Antibody mutations at an acidic loop surface of a Micromonospora phage tail tube protein

This site poses a problem of mixed chemistry. Its loops carry several carboxylates and exposed backbone groups, which are costly to strip of water without supplying polar partners, while nonpolar side chains and a stretch of β-strand lie right beside them. The target is a phage tail tube protein from Micromonospora, possibly a single domain of it, and the binder is an antibody Fv. All structures and outcomes described here are computational predictions, and none has been tested experimentally.

Target sequence: MSAVHGKHTVVTVATKDISAHCKTSSYEGSADVHDTTGYGKKAKTKSGGLLDGKFTCGGTYDSSETTGPRAAIKPLLGETVAVVRKPEGTGAGKPQDKFDAVVSKYVETNPVDDIVSWSAEFEISDEVDDTPQA

Starting design: VH: EVKLDETGGGLVQPGRPMKLSCVASGFTFSKSYMNWVRQSPEKGLEWVAQIRIKNDGYETYYSDSVKGRFTISRDDSKSSVYLQMNNLRVEDMGIYYCTGIRNYPQYWGQGTSVTVSS VL: DVVMTQTPLSLPVSLGDQASISCRSSQSLKDPVDENLLRWYLQKPGQSPKVLIYKASNRASGVPDRFSGSGSGTDFTLKISRVEAEDLGVYFCSQALQLPETFGGGTKLEIK

Co-folded model of the target and the binder:
């Protein structure tokens, strides 16, 4: 049974649509804080810096498929790639996040079964473009 | 209906070879990982070997207890999987099942008995 | 290798009783997407094992709803809400997370 995200989430990595193999995705963002005086108990004042982000997605794929995450993502480990995420699916005016990220981790089970569980981590390398879809 | 038919078992002396065969039907054999699992009173159920599919180069995997002595192979045109067992030991005796999996249902044959006795 | 420990080894019941069988793994059976890759099997006398439950809680096709699986991580339970004569046999758990697949020692469900 293939996993289909329907209209909930679309994920494209290096122009390849991997949505059918994504069951989960998450974004973890942070901002650097420069050390300045002014925070109460901490005795240091901090100012904003670059936003560091990590995008994670994972799911399952059928090992008999030739276009799954092993083919689409694993060879890109260590490379900077374009990622497009559409959390409410494709459609004019719907939300969309575009960013470049380094593929920092790719994990698969060493499966007993022909359905493989996988995940990948992407270290966001520049600002996220969250302009809605055209 | 899924069917897995093991053959080739029997009595063998220690140190001698034996080859098991399994013929499958009722599922897409060429897209399924195939395994041998054995069952004995002393060790229960014990996975023996796996062969994967063409997309991953027909990779093979073996339990440590049989590595170097057993060879799993498949012939997709005959929907068959094989287990060549060399240098058999008493601890290898048991019922050998051919198993296959396609998208979570796991299928087991009826088993073929291997007796290793001097 | 993942060690699978099953209790009890023998479970005498009367027909109509609820039965509960425990399986514990030496490490978490969660995969990268938080699914628990544990199976339950029934081996009836003279037959090969047949899958009852996959991914800890999903019944295989044709398995009655009186069978239910639960648990997460390292601790798993198979319950039979009302035991019938056709349920007698030996139950095994196994982990499907990584090779080698490993099995519990079995639980014999038998009439008191």
């Amino acid at each position: 049974m293939s996993a289909v995200h329907g209209k909930h989430t679309v994920v494209t990595v290096a122009t390849k649509d991997i949505s059918a193999h994504c069951k989960t995705s998450s974004y973890e963002g942070s901002a650097d804080v420069h050390d300045t005086t002014g925070y109460g108990k901490k005795a240091k004042t901090k100012s904003g810096g670059l936003l560091d982000g990590k995008f994670t997605c994972g799911g399952t794929y059928d090992s008999s498929e030739t276009t799954g995450p092993r083919a689409a993502i694993k060879p890109l480990l260590g490379e900077t790639v374009a990622v497009v995420r559409k959390p409410e699916g494709t459609g004019a005016g719907k939300p969309q996040d575009k960013f470049d990220a380094v593929v920092s981790k790719y994990v698969e089970t060493n499966p007993v079964d022909d359905i493989v569980s996988w995940s990948a981590e992407f270290e966001i390398s520049d600002e996220v473009d969250d302009t809605p879809q055209a | 209906e899924v069917k897995l038919d093991e053959t080739g078992g029997g009595l063998v002396q220690p140190g001698r070879p034996m080859k098991l065969s399994c013929v499958a039907s009722g599922f897409t054999f060429s897209k399924s990982y195939m395994n041998w699992v054995r069952q004995s009173p002393e060790k229960g159920l014990e996975w023996v070997a796996q062969i994967r599919i063409k997309n991953d180069g027909y990779e093979t995997y073996y339990s440590d207890s049989v590595k170097g002595r057993f060879t799993i192979s498949r012939d997709d045109s005959k929907s068959s999987v094989y287990l060549q067992m060399n240098n058999l030991r008493v601890e290898d005796m048991g019922i050998y099942y051919c198993t296959g999996i396609r998208n979570y249902p796991q299928y087991w044959g009826q088993g073929t008995s291997v007796t290793v006795s001097s | 290798d993942v060690v699978m420990t099953q209790t009890p080894l023998s479970l005498p019941v009367s027909l109509g009783d609820q039965a509960s069988i425990s399986c514990r793994s030496s490490q978490s059976l969660k995969d990268p997407v938080d699914e628990n890759l544990l199976r339950w099997y029934l081996q009836k006398p003279g037959q090969s094992p047949k899958v009852l439950i996959y991914k800890a809680s999903n019944r295989a096709s044709g398995v009655p709803d009186r069978f239910s699986g639960s648990g997460s991580g390292t601790d798993f339970t198979l319950k039979i809400s009302r035991v019938e004569a056709e349920d007698l046999g030996v139950y095994f758990c196994s982990q499907a997370l990584q090779l080698p697949e490993t099995f519990g020692g079995g639980t014999k469900l038998e009439i008191k």

HC and LC mark the antibody's heavy and light chains, each numbered sequentially rather than by an antibody convention. In the starting model, the HC reaches target loop residues 62–64, both chains meet target loop 110–114, and CDR-L1 lies against the neighboring strands. Each step mutates the incumbent, meaning the best design so far, and is compared with it.

Step 1. HC I53S and HC N55H alter CDR-H2, where I53 rests against target S63 and S64 and N55 hydrogen-bonds to the S64 backbone. The pair is predicted to be neutral, and the incumbent stays. The variant has no reliable pose, so its contacts are unknown, but the original side chains may contribute little at this stage.

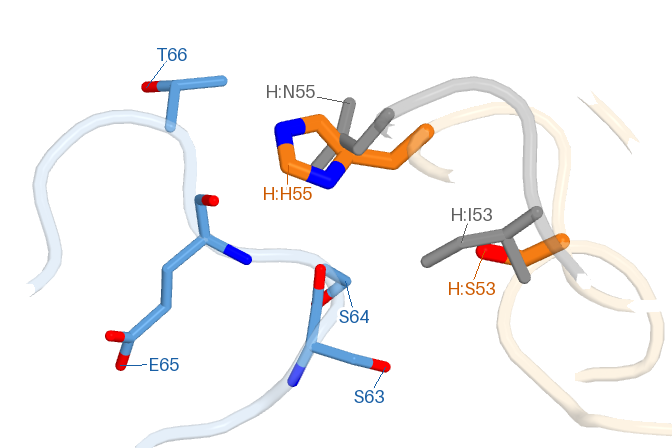
HC I53S and N55H beside target S63, S64, E65 and T66, with old side chains in gray, new ones in orange and target residues in blue. Only one of the repeated predictions is pictured each time, with dashes for its possible hydrogen bonds; the text goes by what most predictions agree on, which may be fewer bonds.

Step 2. HC Y33N replaces a CDR-H1 ring lying against target S63, D113 and D114, and HC N103D replaces a CDR-H3 residue whose backbone hydrogen-bonds to D114. The calculation disfavors the combination. No dependable pose emerges. Asparagine may be too short to span the two target loops, and aspartate may be repelled by D114, but the effects cannot be separated.

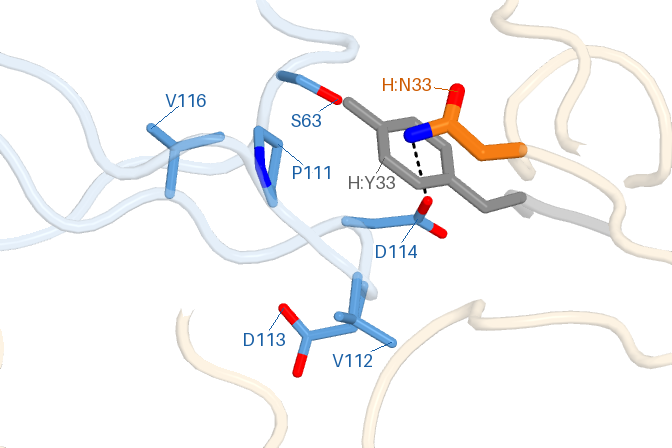
HC Y33N near target S63, P111, V112, D113, D114 and V116.

Step 3. HC Y104W enlarges a CDR-H3 ring touching target I115, while LC R39L replaces a CDR-L1 arginine salt-bridged to target D113. Predicted affinity decreases. The placement of the variant is uncertain; removing a countercharge from D113 without supplying another is a plausible cost, as is the bulk of tryptophan.

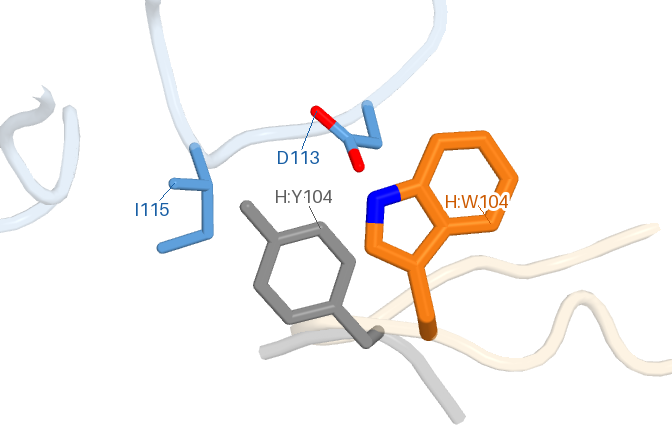
HC Y104W with target D113 and I115.

Step 4. HC N103R is made alone, at the position whose backbone bonds to target D114. It is predicted to be deleterious, and the complex cannot be modelled with confidence. Nearby acids evidently do not guarantee a benefit from positive charge. Asparagine may instead suit the local shape of CDR-H3 that presents this backbone bond.

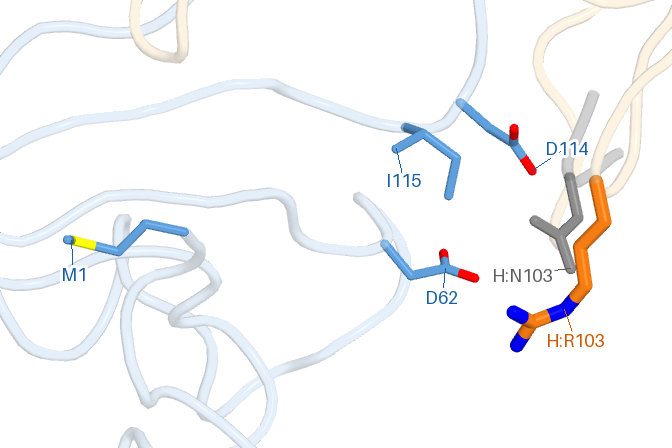
HC N103R among target M1, D62, D114 and I115.

Step 5. HC R102F replaces the CDR-H3 arginine that forms salt bridges with target D62 and D114, and LC A96G trims a CDR-L3 residue touching target V112. Together they are predicted to diminish binding. Without a trustworthy pose, the reason rests on chemistry: phenylalanine cannot compensate two carboxylates, and glycine gives up a methyl group and may loosen its loop.

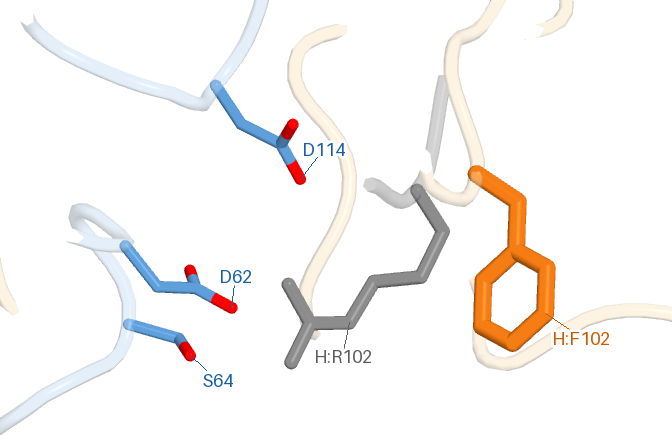
HC R102F beside target D62, S64 and D114.

Step 6. HC N103Y places a ring at the position backbone-bonded to target D114, and LC E101Y places another in CDR-L3, where glutamate contacts target V112. The pair is predicted to be harmful, and its pose is unresolved. Crowding is possible at either site. Aspartate, arginine and tyrosine at HC 103 have now all appeared in disfavored variants, although only arginine was tested alone.

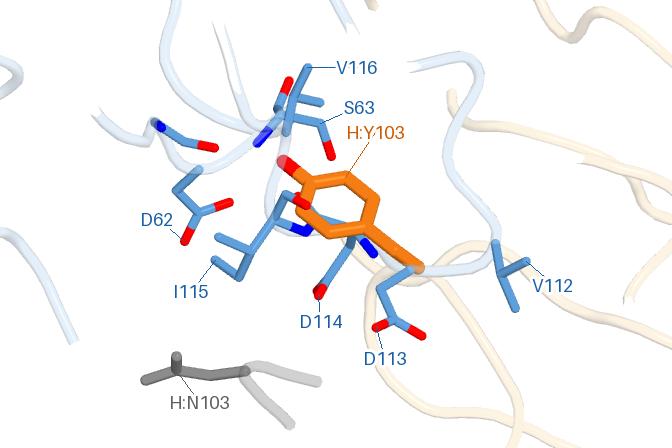
HC N103Y, with the variant overlaid on the incumbent's pose, near target Y61, D62, S63 and V112 through V116.

Step 7. HC Y33R exchanges the ring against target S63, D113 and D114 for a long, cationic side chain. This is predicted to be beneficial, and the variant becomes the incumbent. R33 still lies against both aspartates and now hydrogen-bonds to the backbone of target P111 and D113. LC A96 also gains a backbone hydrogen bond with target V112, while HC R52 and I53 lose some packing. The likely advantage is that arginine offers several donors to exposed carbonyls in an already negative environment.

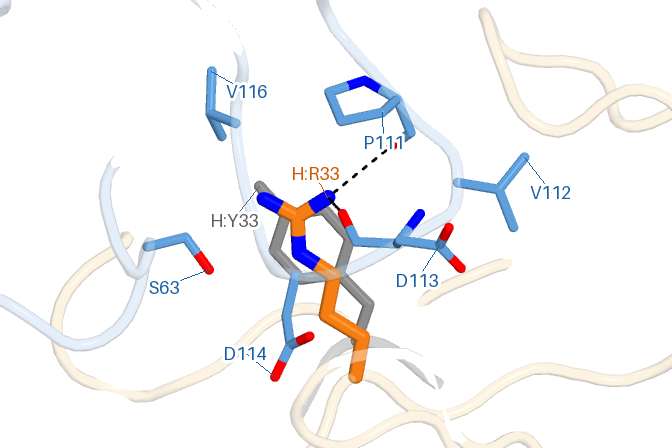
HC Y33R near target S63, P111, V112, D113, D114 and V116.

Step 8. HC I53S shortens a side chain resting on target S64, and LC A96R lengthens one that touches target V112 and shares a backbone hydrogen bond with it. The calculation favors the pair, and both mutations are carried forward. R96 preserves the V112 contacts and adds a salt bridge to target D113. HC S53 only grazes S64, but HC N55 settles against target S64 and T66, and HC R33 gains a hydrogen bond to target S63. The new salt bridge is an attractive explanation, though neither mutation is tested alone.

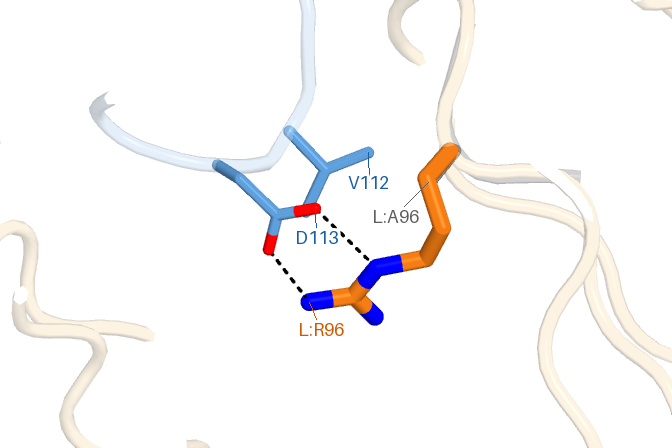
LC A96R with target V112 and D113.

Step 9. LC P32L changes a CDR-L1 proline lying on target T109, S117 and W118, and LC L99I reshapes a CDR-L3 side chain touching target V112. The two are predicted to boost binding and join the incumbent. L32 extends the strand contact to target V107 and E108 and makes a backbone hydrogen bond to S117, whose bond with LC D31 is lost. I99 keeps V112 and shows the backbone bond to target N110 also seen in the starting model. HC R102 gains a salt bridge to target E65, while HC R33 comes near the like charge of target R70. Leucine probably helps by covering more surface and supplying the amide hydrogen that proline lacks, but its share cannot be separated from that of isoleucine.

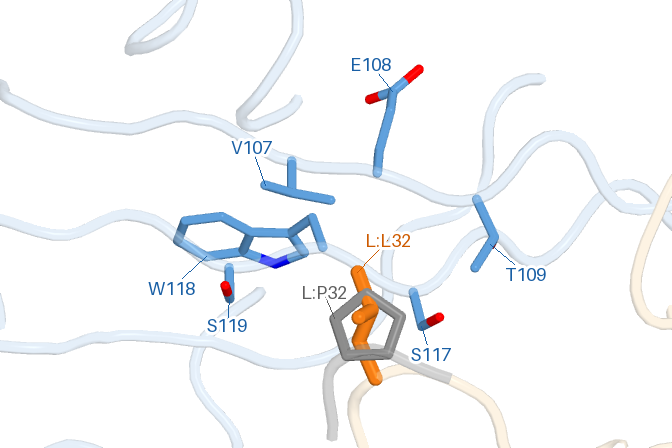
LC P32L against target V107, E108, T109, S117, W118 and S119.

Step 10. HC R33F replaces the arginine hydrogen-bonded to target S63 and the P111 and D113 backbone, and LC Q95Y replaces a CDR-L3 residue that only brushes target V112. Predicted affinity decreases sharply, and no credible pose is obtained. Phenylalanine can make none of the arginine's side-chain hydrogen bonds, and tyrosine may crowd the base of CDR-L3.

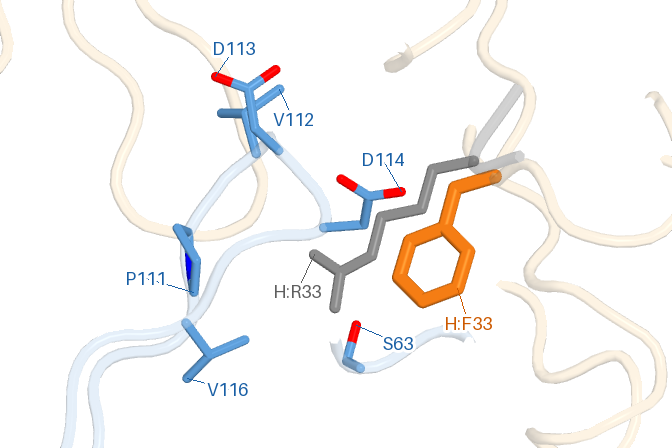
HC R33F, with the variant overlaid on the incumbent's pose, near target S63, P111, V112, D113, D114 and V116.

Step 11. HC R33Y restores the original tyrosine in place of the arginine that links target S63 with P111 and D113. The reversion is disfavored by the calculation. Y33 hydrogen-bonds to S63 and lies against target D113 and D114, but both bonds to the target backbone disappear. Together with step 7, this suggests that arginine's donors and charge outweigh any repulsion from target R70.

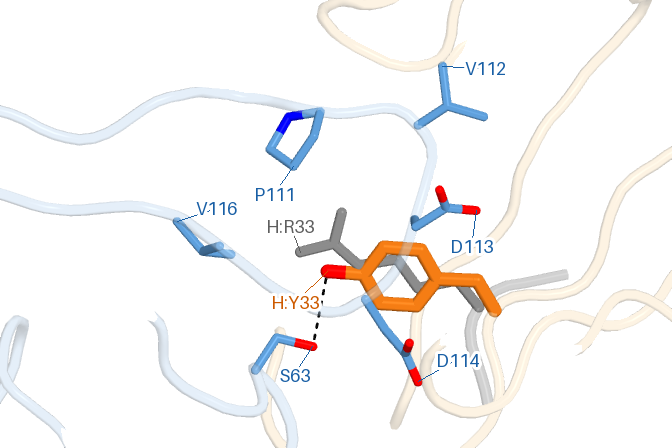
HC R33Y near target S63, P111, V112, D113, D114 and V116.

Step 12. HC Y104D puts a carboxylate where tyrosine now makes only marginal contact with target D113. The mutation is predicted to be harmless but brings no gain, so it is not kept. D104 sits near the like charge of D113, while HC R33 and R52 are no longer close to target R70. These changes may offset each other, or the position may simply be peripheral.

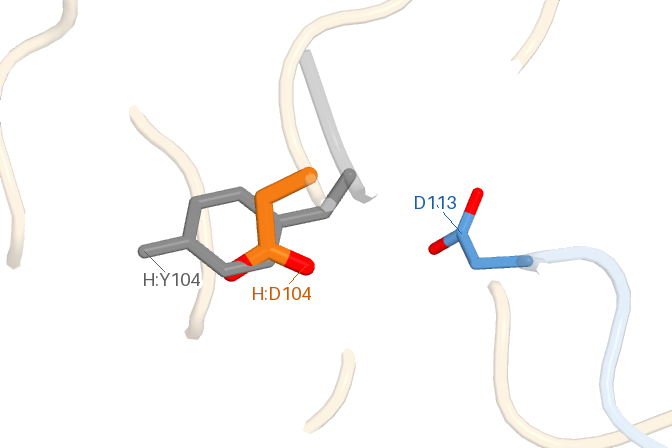
HC Y104D beside target D113.

Step 13. HC R33D reverses the charge of the residue bonded to target S63, P111 and D113, and LC R96H replaces the arginine that touches target V112 and pairs with D113. The combination is predicted to be strongly deleterious. The pose is too uncertain to read, but a carboxylate facing two aspartates, combined with a shorter and mostly uncharged histidine, would be expected to undo the charge complementarity around this loop.

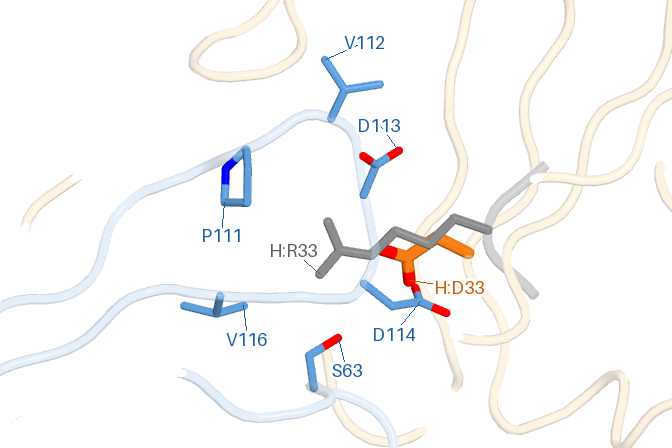
HC R33D near target S63, P111, V112, D113, D114 and V116.

Step 14. LC Q95W and LC Q98K alter two CDR-L3 glutamines, the first just reaching target V112 and the second skimming target N110, P111 and V112. They are predicted to diminish binding greatly, and no reliable pose results. Such light contacts do not explain so large a loss. The glutamines may support the shape of CDR-L3; both variants with a ring at LC 95 fare very poorly, though each carries a second mutation.

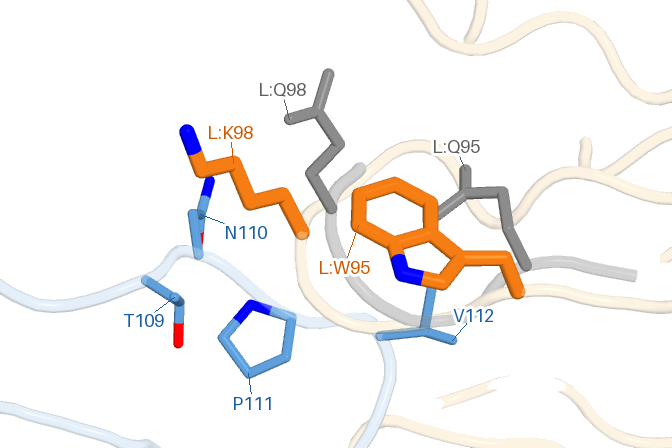
LC Q95W and Q98K, with the variant overlaid on the incumbent's pose, near target T109, N110, P111 and V112.

Step 15. HC Y104R replaces the tyrosine at the margin of target D113, and LC R39N replaces an arginine salt-bridged to that same aspartate. The net effect is predicted to be neutral, and the incumbent is retained. R104 forms its own salt bridge to D113 and contacts target I115, whereas N39 makes no lasting contact with the target. One countercharge appears to substitute for the other, an exchange that step 3 did not offer.

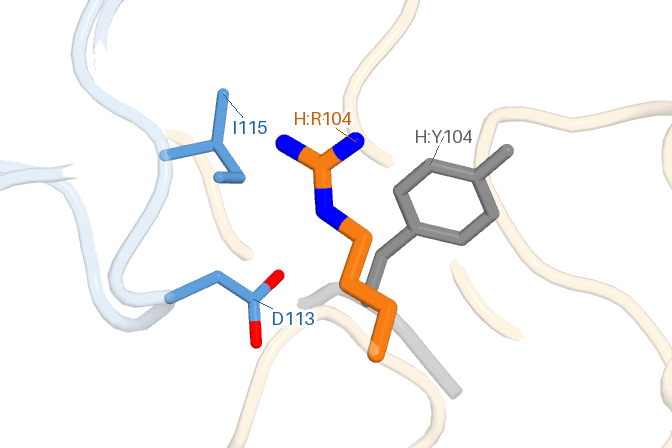
HC Y104R with target D113 and I115.

The best design overall is that of step 9, carrying HC Y33R and I53S with LC P32L, A96R and L99I. The calculation strongly favors it over the starting design and models its interface with confidence.

Final design: VH: EVKLDETGGGLVQPGRPMKLSCVASGFTFSKSRMNWVRQSPEKGLEWVAQIRSKNDGYETYYSDSVKGRFTISRDDSKSSVYLQMNNLRVEDMGIYYCTGIRNYPQYWGQGTSVTVSS VL: DVVMTQTPLSLPVSLGDQASISCRSSQSLKDLVDENLLRWYLQKPGQSPKVLIYKASNRASGVPDRFSGSGSGTDFTLKISRVEAEDLGVYFCSQRLQIPETFGGGTKLEIK

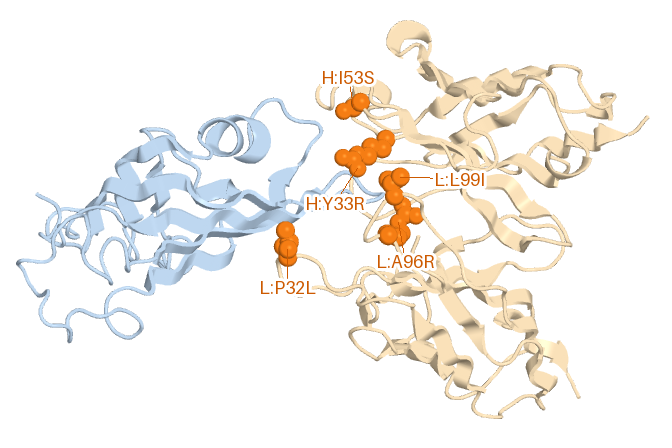
The whole final complex, with the target in pale blue, the binder in pale orange and the side chains that differ from the start as orange spheres.

The predictions favor long, cationic hydrogen-bond donors at specific positions facing the acidic loops. The best-supported choice is arginine at HC 33, which bonds to target S63 and the P111 and D113 backbone. HC R102 pairs with target D62, E65 and D114, and LC R96 and R39 pair with D113, although HC R104 may stand in for R39. At the edges the charges reverse, with HC D56 meeting target R70 and LC E35 meeting target K23.

The favored design also uses aliphatic side chains, with LC L32 on the strands around target V107 and S117 and LC I99 against target V112. Backbone hydrogen bonds from LC 32, LC 96, LC 99 and HC 103 appear to hold the loops in register, and asparagine remains the preferred residue at HC 103. HC 53 accepts a small polar residue, and HC 104 tolerates varied chemistry.

The calculations argue against ringed, short or acidic replacements for HC R33, against removing countercharges from the aspartates without replacing them, and against arginine at HC 103. Bulky rings in CDR-L3 and at HC 102 and 103 also appear only in disfavored variants, although that evidence comes from paired mutations.